The starting design is a 90-residue minibinder that lays its first strand alongside a strand of its target, the FBP domain-containing protein of Leekyejoonella antrihumi, and rests its second helix on the neighboring surface.

Target sequence: MIPLSENMIRDSFINATRGQTKRAELPDLSAPDWSSLDYFGWPDARRPLLAYVAMEIDDELVCVLLRKPESTSRRRILCAWCQDVHEGDSATFYVAPRAGASGRQGNTIGTVICSDFRCSANARRAPKITEMNSTDDAERQFWINLRVAELRDRSTRFIRQLMRD

Starting design: KIIIENTYLPKAGKSPKNAVTYKFEFDPKKPDEKKGEIKIKGGTVNTDKVIEKLRKKLKKAKTPQERDKVMKEAVEDINDLIDKEYKKLQ

A model of the two together, with the target as the first chain:
């Protein structure tokens, strides 16, 4: 994805109040390898039950606020986006308000996302033998490309559901 | 209206292909008497009791944080049911 600036992020929230947008704590935006990301996600450093995701949809930046419920899961769960296996607290159930008036009425969507928002790296990892048993580099790269396409489809579909009223 | 969309790998599942994806749409203002079923390898999981418990708890929840917690509890209850039924069907 393109490199993001603070203003780009703060101007792109679809499900947050002006106050929430202003108070959102942003990470170091010079640190990410932007070209390797399908989306950019981060926890709020000052508000541990909040997190955010920024994604390009149809060449427009969309940013969403996520809420983390106050309980911990100790079960093996899949991130709904990259569908990689996580144990312990490596994937988290998040709740997103819907955009606009629907979200203000309390309508929400809940899903599981990698706690560290590392879905792009997870999708690009080398296949395990149980997933693909080939030493051909082109076949292995094709498998990775399919995982990346699936990640983009699933994550985009979730954001589009938040935008629908 | 509340949507829960999740993917869960049963404890007895050996690969990501055994994962169960489910989606529920629930309006706390309207009773839903339809049977809730989740398709798993070799059978289905009935979620009616979890959905009824969710409905009762949502009526009592007064804050967004309370509703979020109830949603997470419902996910945990559903995943427990999936684990139980998946183990039976091994």
């Amino acid at each position: 994805m393109i490199p993001l600036s603070e203003n780009m992020i703060r101007d792109s929230f679809i499900n947050a109040t002006r106050g929430q947008t202003k108070r959102a704590e942003l990470p170091d935006l010079s640190a990410p390898d932007w070209s390797s990301l399908d989306y950019f996600g981060w926890p709020d450093a000052r508000r541990p039950l909040l997190a955010y995701v920024a994604m390009e949809i149809d060449d427009e930046l969309v940013c969403v606020l996520l809420r983390k419920p106050e309980s911990t899961s100790r079960r093996r769960i899949l991130c709904a986006w990259c569908q990689d296996v996580h144990e312990g607290d490596s994937a988290t159930f998040y709740v997103a308000p819907r955009a606009g008036a629907s979200g203000r009425q309390g309508n929400t969507i809940g899903t599981v996302i990698c706690s560290d928002f590392r879905c792009s790296a997870n999708a690009r990892r080398a296949p395990k033998i149980t997933e693909m048993n080939s030493t051909d580099d082109a076949e292995r790269q094709f498998w990775i490309n399919l995982r990346v396409a699936e990640l983009r489809d699933r994550s985009t579909r979730f954001i589009r559901q938040l935008m629908r009223d | 209206k509340i949507i829960i969309e999740n993917t869960y790998l049963p404890k007895a599942g050996k690969s990501p292909k055994n994962a169960v994806t489910y989606k529920f749409e629930f309006d706390p203002k309207k009773p839903d008497e339809k049977k809730g079923e989740i398709k798993i390898k070799g059978g289905t999981v009935n979620t009616d009791k979890v959905i009824e418990k969710l409905r009762k708890k949502l009526k009592k929840a007064k804050t967004p944080q309370e509703r979020d917690k109830v949603m997470k509890e419902a996910v945990e209850d559903i995943n427990d049911l999936i684990d139980k039924e998946y183990k039976k069907l091994q």

Binder Lys1, Ile3 and Glu5 form backbone hydrogen bonds with the target stretch from Asn107 to Thr111. On the binder's helix, Met71, Lys72 and Val75 cover target Phe93, while Asp68 forms a salt bridge with target Arg67. All structures and binding effects here are computed, and none has been tested experimentally. Each candidate is compared with the parent sequence, the best design up to that point.

## Candidate 1

Q: What does p.Thr7Ser, which removes a methyl group from the binder's first strand, do?

A: It is predicted to be strongly beneficial and enters the parent sequence. Serine touches target Leu78 just as threonine does. Elsewhere, binder Ile4 gains contact with target Phe93, and binder Asp68 settles against target Arg67. A smaller, unbranched side chain may let the binder seat better, though the local contacts do not explain so large a gain.

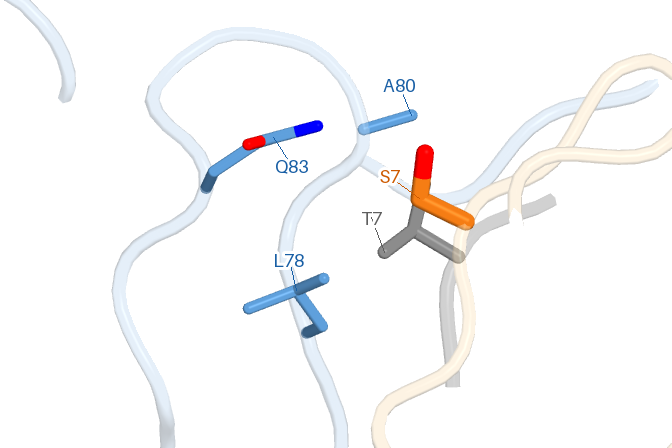
Binder p.Thr7Ser near target Leu78, Ala80 and Gln83, with the old side chain gray, the new one orange and target residues blue. Only one of the repeated predictions is pictured each time, with dashes for its possible hydrogen bonds; some don't hold up in repeat predictions, and the text doesn't count them.

## Candidate 2

Q: What happens with p.Thr44Lys in the fourth strand and p.Glu76Lys in the second helix?

A: The pair is predicted to be deleterious and is dropped. Binder position 44 has no lasting target contact either way. Binder Glu76 grazes target Ser71, Ser73 and Arg75, which lysine does not engage. A positive charge near that arginine may be unfavorable, but neither mutation is tested alone.

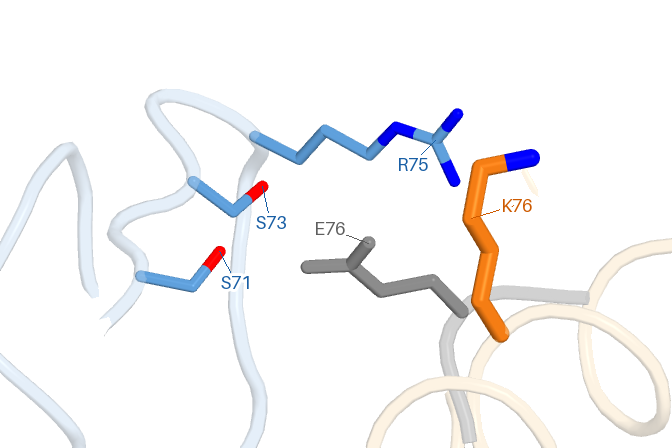
Binder p.Glu76Lys with target Ser71, Ser73 and Arg75.

## Candidate 3

Q: How do p.Ile4His in the first strand and p.Asn79Glu in the second helix fare together?

A: They are predicted to be deleterious, so the parent sequence stands. Binder His4 retains contact with target Phe93, reaches Gly110 and Thr111, and hydrogen-bonds to the Gly110 backbone. Binder Glu79 turns a faint contact with target Arg75 into a salt bridge. However, binder Glu5 loses its backbone bonds to target Gly110 and Thr111, and binder Ile3 leaves target Ile109. The disturbed strand pairing plausibly outweighs the additions.

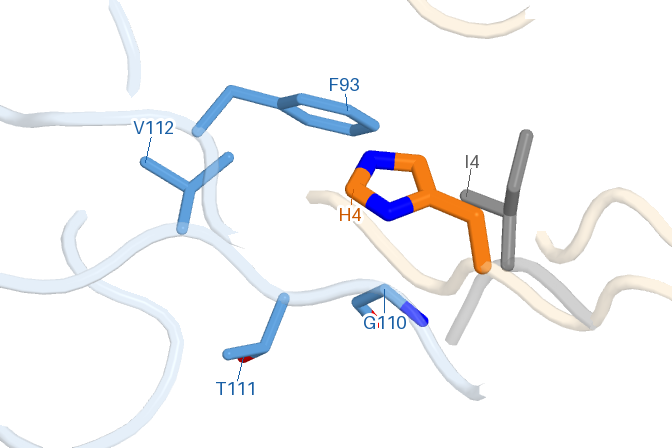
Binder p.Ile4His with target Phe93, Gly110, Thr111 and Val112.

## Candidate 4

Q: What follows from p.Glu5Leu in the first strand?

A: This mutation is predicted to be beneficial and is carried forward. Leucine keeps the backbone bonds to target Gly110 and Thr111, and trades a hydrogen bond with Gln161 for contact with Arg157 and Phe158 on the target's helix. Binder Ile3 also reaches target Arg98 and Gln161, while binder Ile4 leaves target Phe93. This partly nonpolar site may prefer an uncharged side chain, since shielding a charge from water is costly.

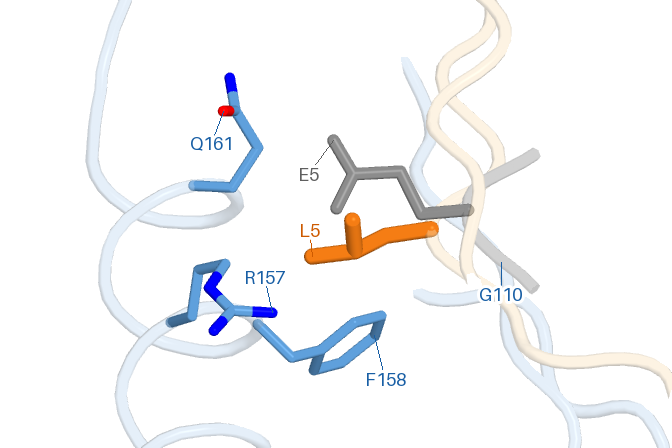
Binder p.Glu5Leu with target Gly110, Arg157, Phe158 and Gln161.

## Candidate 5

Q: What about p.Ile3Thr in the first strand with p.Lys69Glu in the second helix?

A: Together they are predicted to be beneficial, and both join the parent sequence. Binder Thr3 preserves the strand pairing and the contact with target Ile109, gives up target Gln161, and hydrogen-bonds to target Arg98, which isoleucine simply leans against. Where binder Lys69 only skims target Pro69, glutamate rests on it and hydrogen-bonds to target Glu70 and Ser71. Both new side chains offer oxygen atoms to nearby donors, which may explain the gain, but their shares cannot be separated.

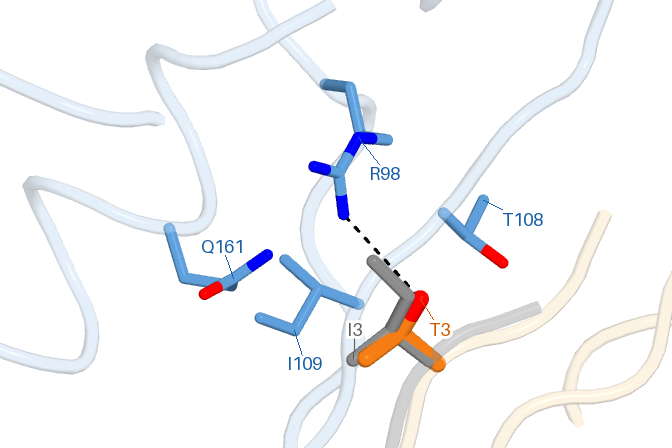
Binder p.Ile3Thr with target Arg98, Thr108, Ile109 and Gln161.

## Candidate 6

Q: Does shortening an acidic side chain on the second helix, p.Glu76Asp, matter?

A: The change is predicted to be neutral and is not kept. A glancing contact with target Ser73 gives way to one with Arg75, and binder Lys72 loses its hydrogen bonds to target Ser71. Either acid seems acceptable at this edge of the interface.

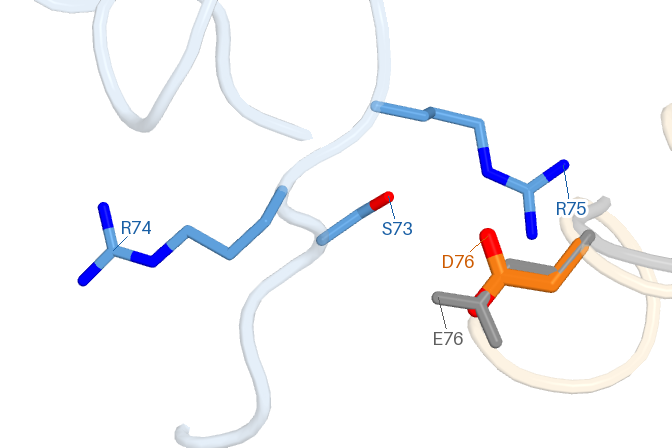
Binder p.Glu76Asp with target Ser73, Arg74 and Arg75.

## Candidate 7

Q: What is the effect of p.Met71Ser in the second helix?

A: It is predicted to be neutral, and methionine stays. Methionine lies against target Phe93 and Val95, whereas the small, polar serine reaches only Phe93. The extra nonpolar contact apparently contributes little.

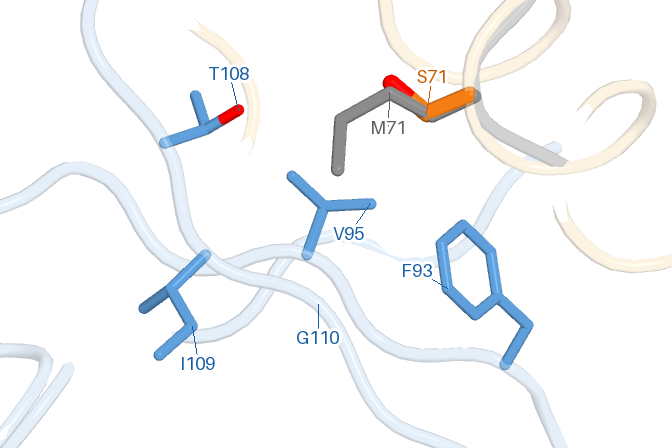
Binder p.Met71Ser with target Phe93, Val95 and Thr108 to Gly110.

## Candidate 8

Q: How does the binder respond to p.Lys1Ile at its N-terminus?

A: Predicted to be strongly deleterious, this mutation is discarded. Lysine lies along target Asn107 and bonds through its backbone to Asn107 and Thr108, while isoleucine merely brushes target Gly106 and Asn107. The binder shifts, losing hydrogen bonds from its Leu5 and Asn6 to target Thr111 and Val112, although its Glu76 gains a salt bridge with target Arg75. A branched, nonpolar residue may fit poorly at this polar end of the pairing.

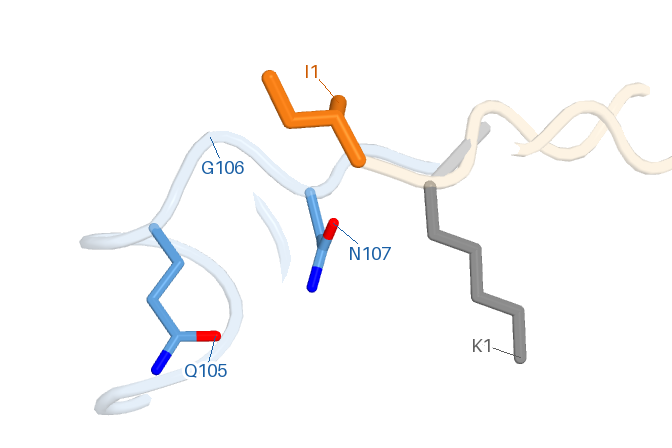
Binder p.Lys1Ile with target Gln105, Gly106 and Asn107.

## Candidate 9

Q: What comes of combining p.Ile4Met in the first strand with p.Lys72Ser in the second helix?

A: The combination is predicted to be neutral, leaving the parent sequence unchanged. Binder Met4 reaches target Phe93, where isoleucine only grazes target Gly110. Binder Ser72 retains lysine's contacts with target Pro69, Phe93 and the Ser71 side chain, but loses the bond to the Ser71 backbone. The effects may be small or may cancel.

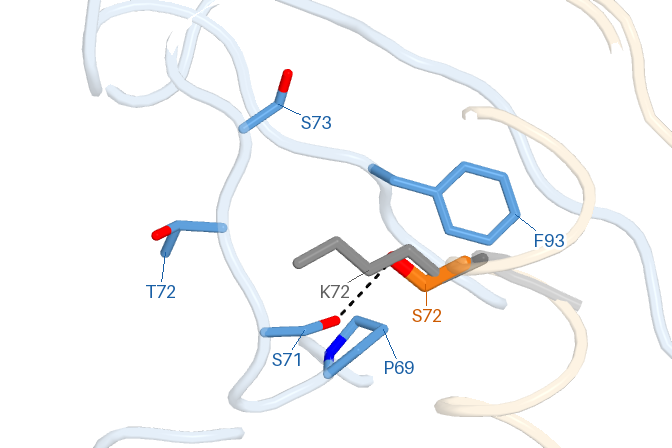
Binder p.Lys72Ser with target Pro69, Ser71, Thr72, Ser73 and Phe93.

## Candidate 10

Q: What do p.Thr3Lys in the first strand and p.Leu9Asp in the following loop do?

A: They are predicted to be strongly deleterious, and neither is kept. Binder position 3 loses target Arg98 and Thr108 to Gly110, and binder position 9 loses target Leu78. The binder moves into a different arrangement, with its Phe24 replacing Leu5 as the backbone partner of target Gly110. Lysine may be repelled by the arginine, and aspartate is a poor match for leucine, so either could be responsible.

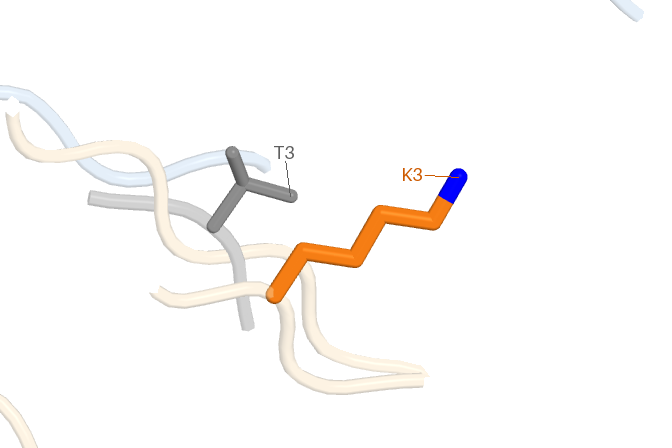
Binder p.Thr3Lys, with the old binder laid onto the new pose and no target residue near enough to draw.

## Candidate 11

Q: What if p.Ser7Ala removes a hydroxyl group from the first strand?

A: Alanine is predicted to be neutral, so serine remains. Both touch target Ala80, and alanine also meets target Gln83. The hydroxyl looks dispensable, which supports the idea that small size is what counts here.

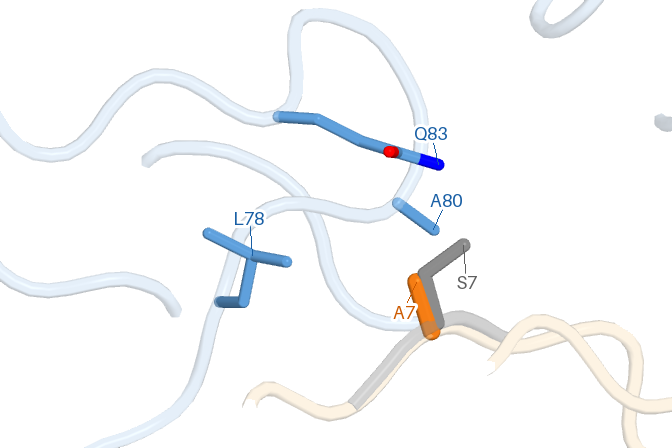
Binder p.Ser7Ala with target Leu78, Ala80 and Gln83.

## Candidate 12

Q: How does p.Glu37Asp in the third strand fare?

A: This swap is predicted to be neutral and is set aside. The charge is conserved, and neither side chain has a persistent contact with the target.

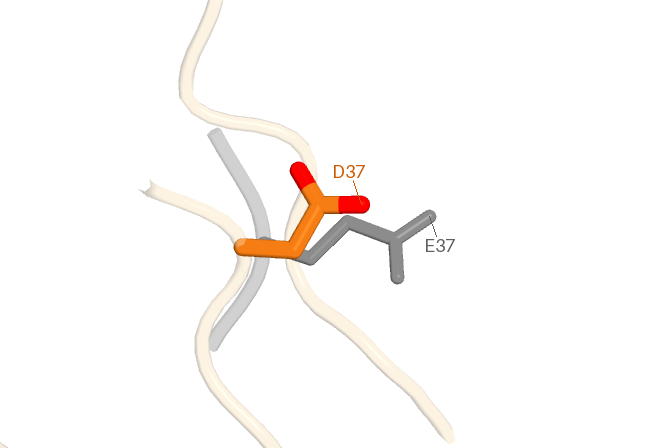
Binder p.Glu37Asp, with no target residue near enough to draw.

## Candidate 13

Q: What does p.Met71Leu bring to the second helix?

A: Methionine stays, as leucine is predicted to be neutral. Both cover target Phe93 and Val95, and binder Lys72 adds a hydrogen bond to the backbone of target Thr72. Taken with the serine result, this suggests a tolerant position.

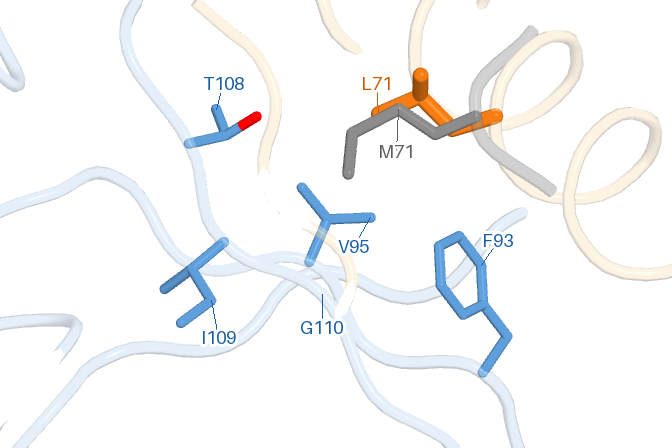
Binder p.Met71Leu with target Phe93, Val95 and Thr108 to Gly110.

## Candidate 14

Q: What happens with p.Lys1Arg at the N-terminus?

A: It is predicted to be neutral and is not adopted. Arginine preserves the backbone bonds to target Asn107 and Thr108. Its charge sits near the like charge of target Arg98, which gains a salt bridge with binder Glu25. A long, flexible, basic side chain appears to support the pairing in a way that isoleucine does not.

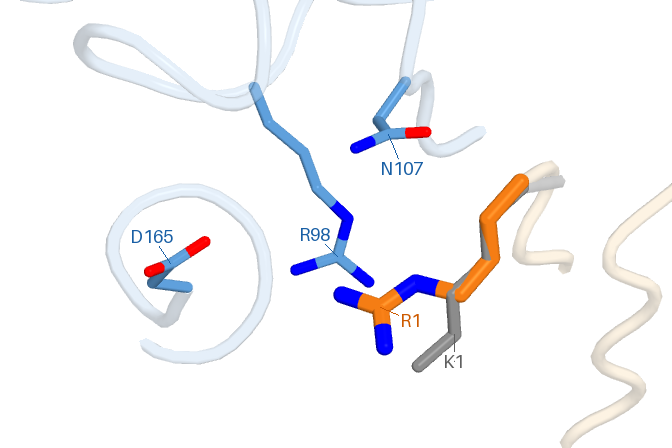
Binder p.Lys1Arg with target Arg98, Asn107 and Asp165.

## Candidate 15

Q: What is the result of p.Leu5Gln in the first strand?

A: Glutamine is predicted to be neutral, and leucine is retained. The backbone bonds persist, while contact with target Arg157 and Phe158 gives way to a hydrogen bond with target Gln161, which loses its bond to binder Lys23. Since glutamine resembles an uncharged glutamate, the earlier gain here probably owes more to removing the charge than to nonpolar contact.

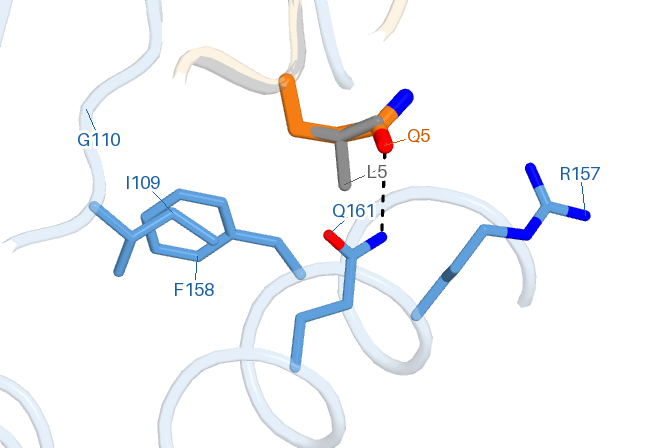
Binder p.Leu5Gln with target Ile109, Gly110, Arg157, Phe158 and Gln161.

## What the predictions favor

The best design carries p.Ile3Thr, p.Glu5Leu, p.Thr7Ser and p.Lys69Glu. It is predicted to bind far better than the starting design, with a confidently modeled interface.

Final design: KITILNSYLPKAGKSPKNAVTYKFEFDPKKPDEKKGEIKIKGGTVNTDKVIEKLRKKLKKAKTPQERDEVMKEAVEDINDLIDKEYKKLQ

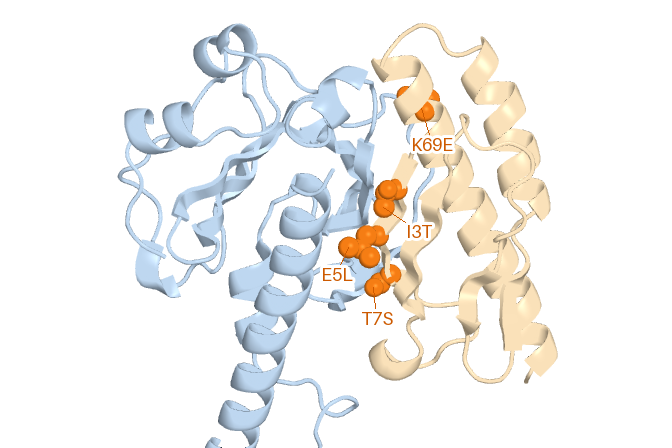
The final complex, with the target pale blue, the binder pale orange and side chains that differ from the start as orange spheres.

The predictions favor a binder whose positions 1, 3 and 5 pair through the backbone with target Asn107 to Thr111. Along that binder strand, they favor lysine or arginine at 1, uncharged leucine or glutamine at 5, and a small serine or alanine at 7. Binder Thr3 and Glu69 are favored as a pair, offering hydrogen bonds to target Arg98 and the target loop at Glu70 and Ser71.

The binder's helix completes the interface, with its Asp68 meeting target Arg67 and its positions 71, 72 and 75 covering target Phe93. Position 71 accepts methionine, leucine or serine.

The predictions disfavor isoleucine at binder position 1 and the binder combinations Lys3 with Asp9, His4 with Glu79, and Lys44 with Lys76. Wherever a candidate breaks backbone bonds along the first strand, new contacts elsewhere, even salt bridges, fail to restore the predicted binding.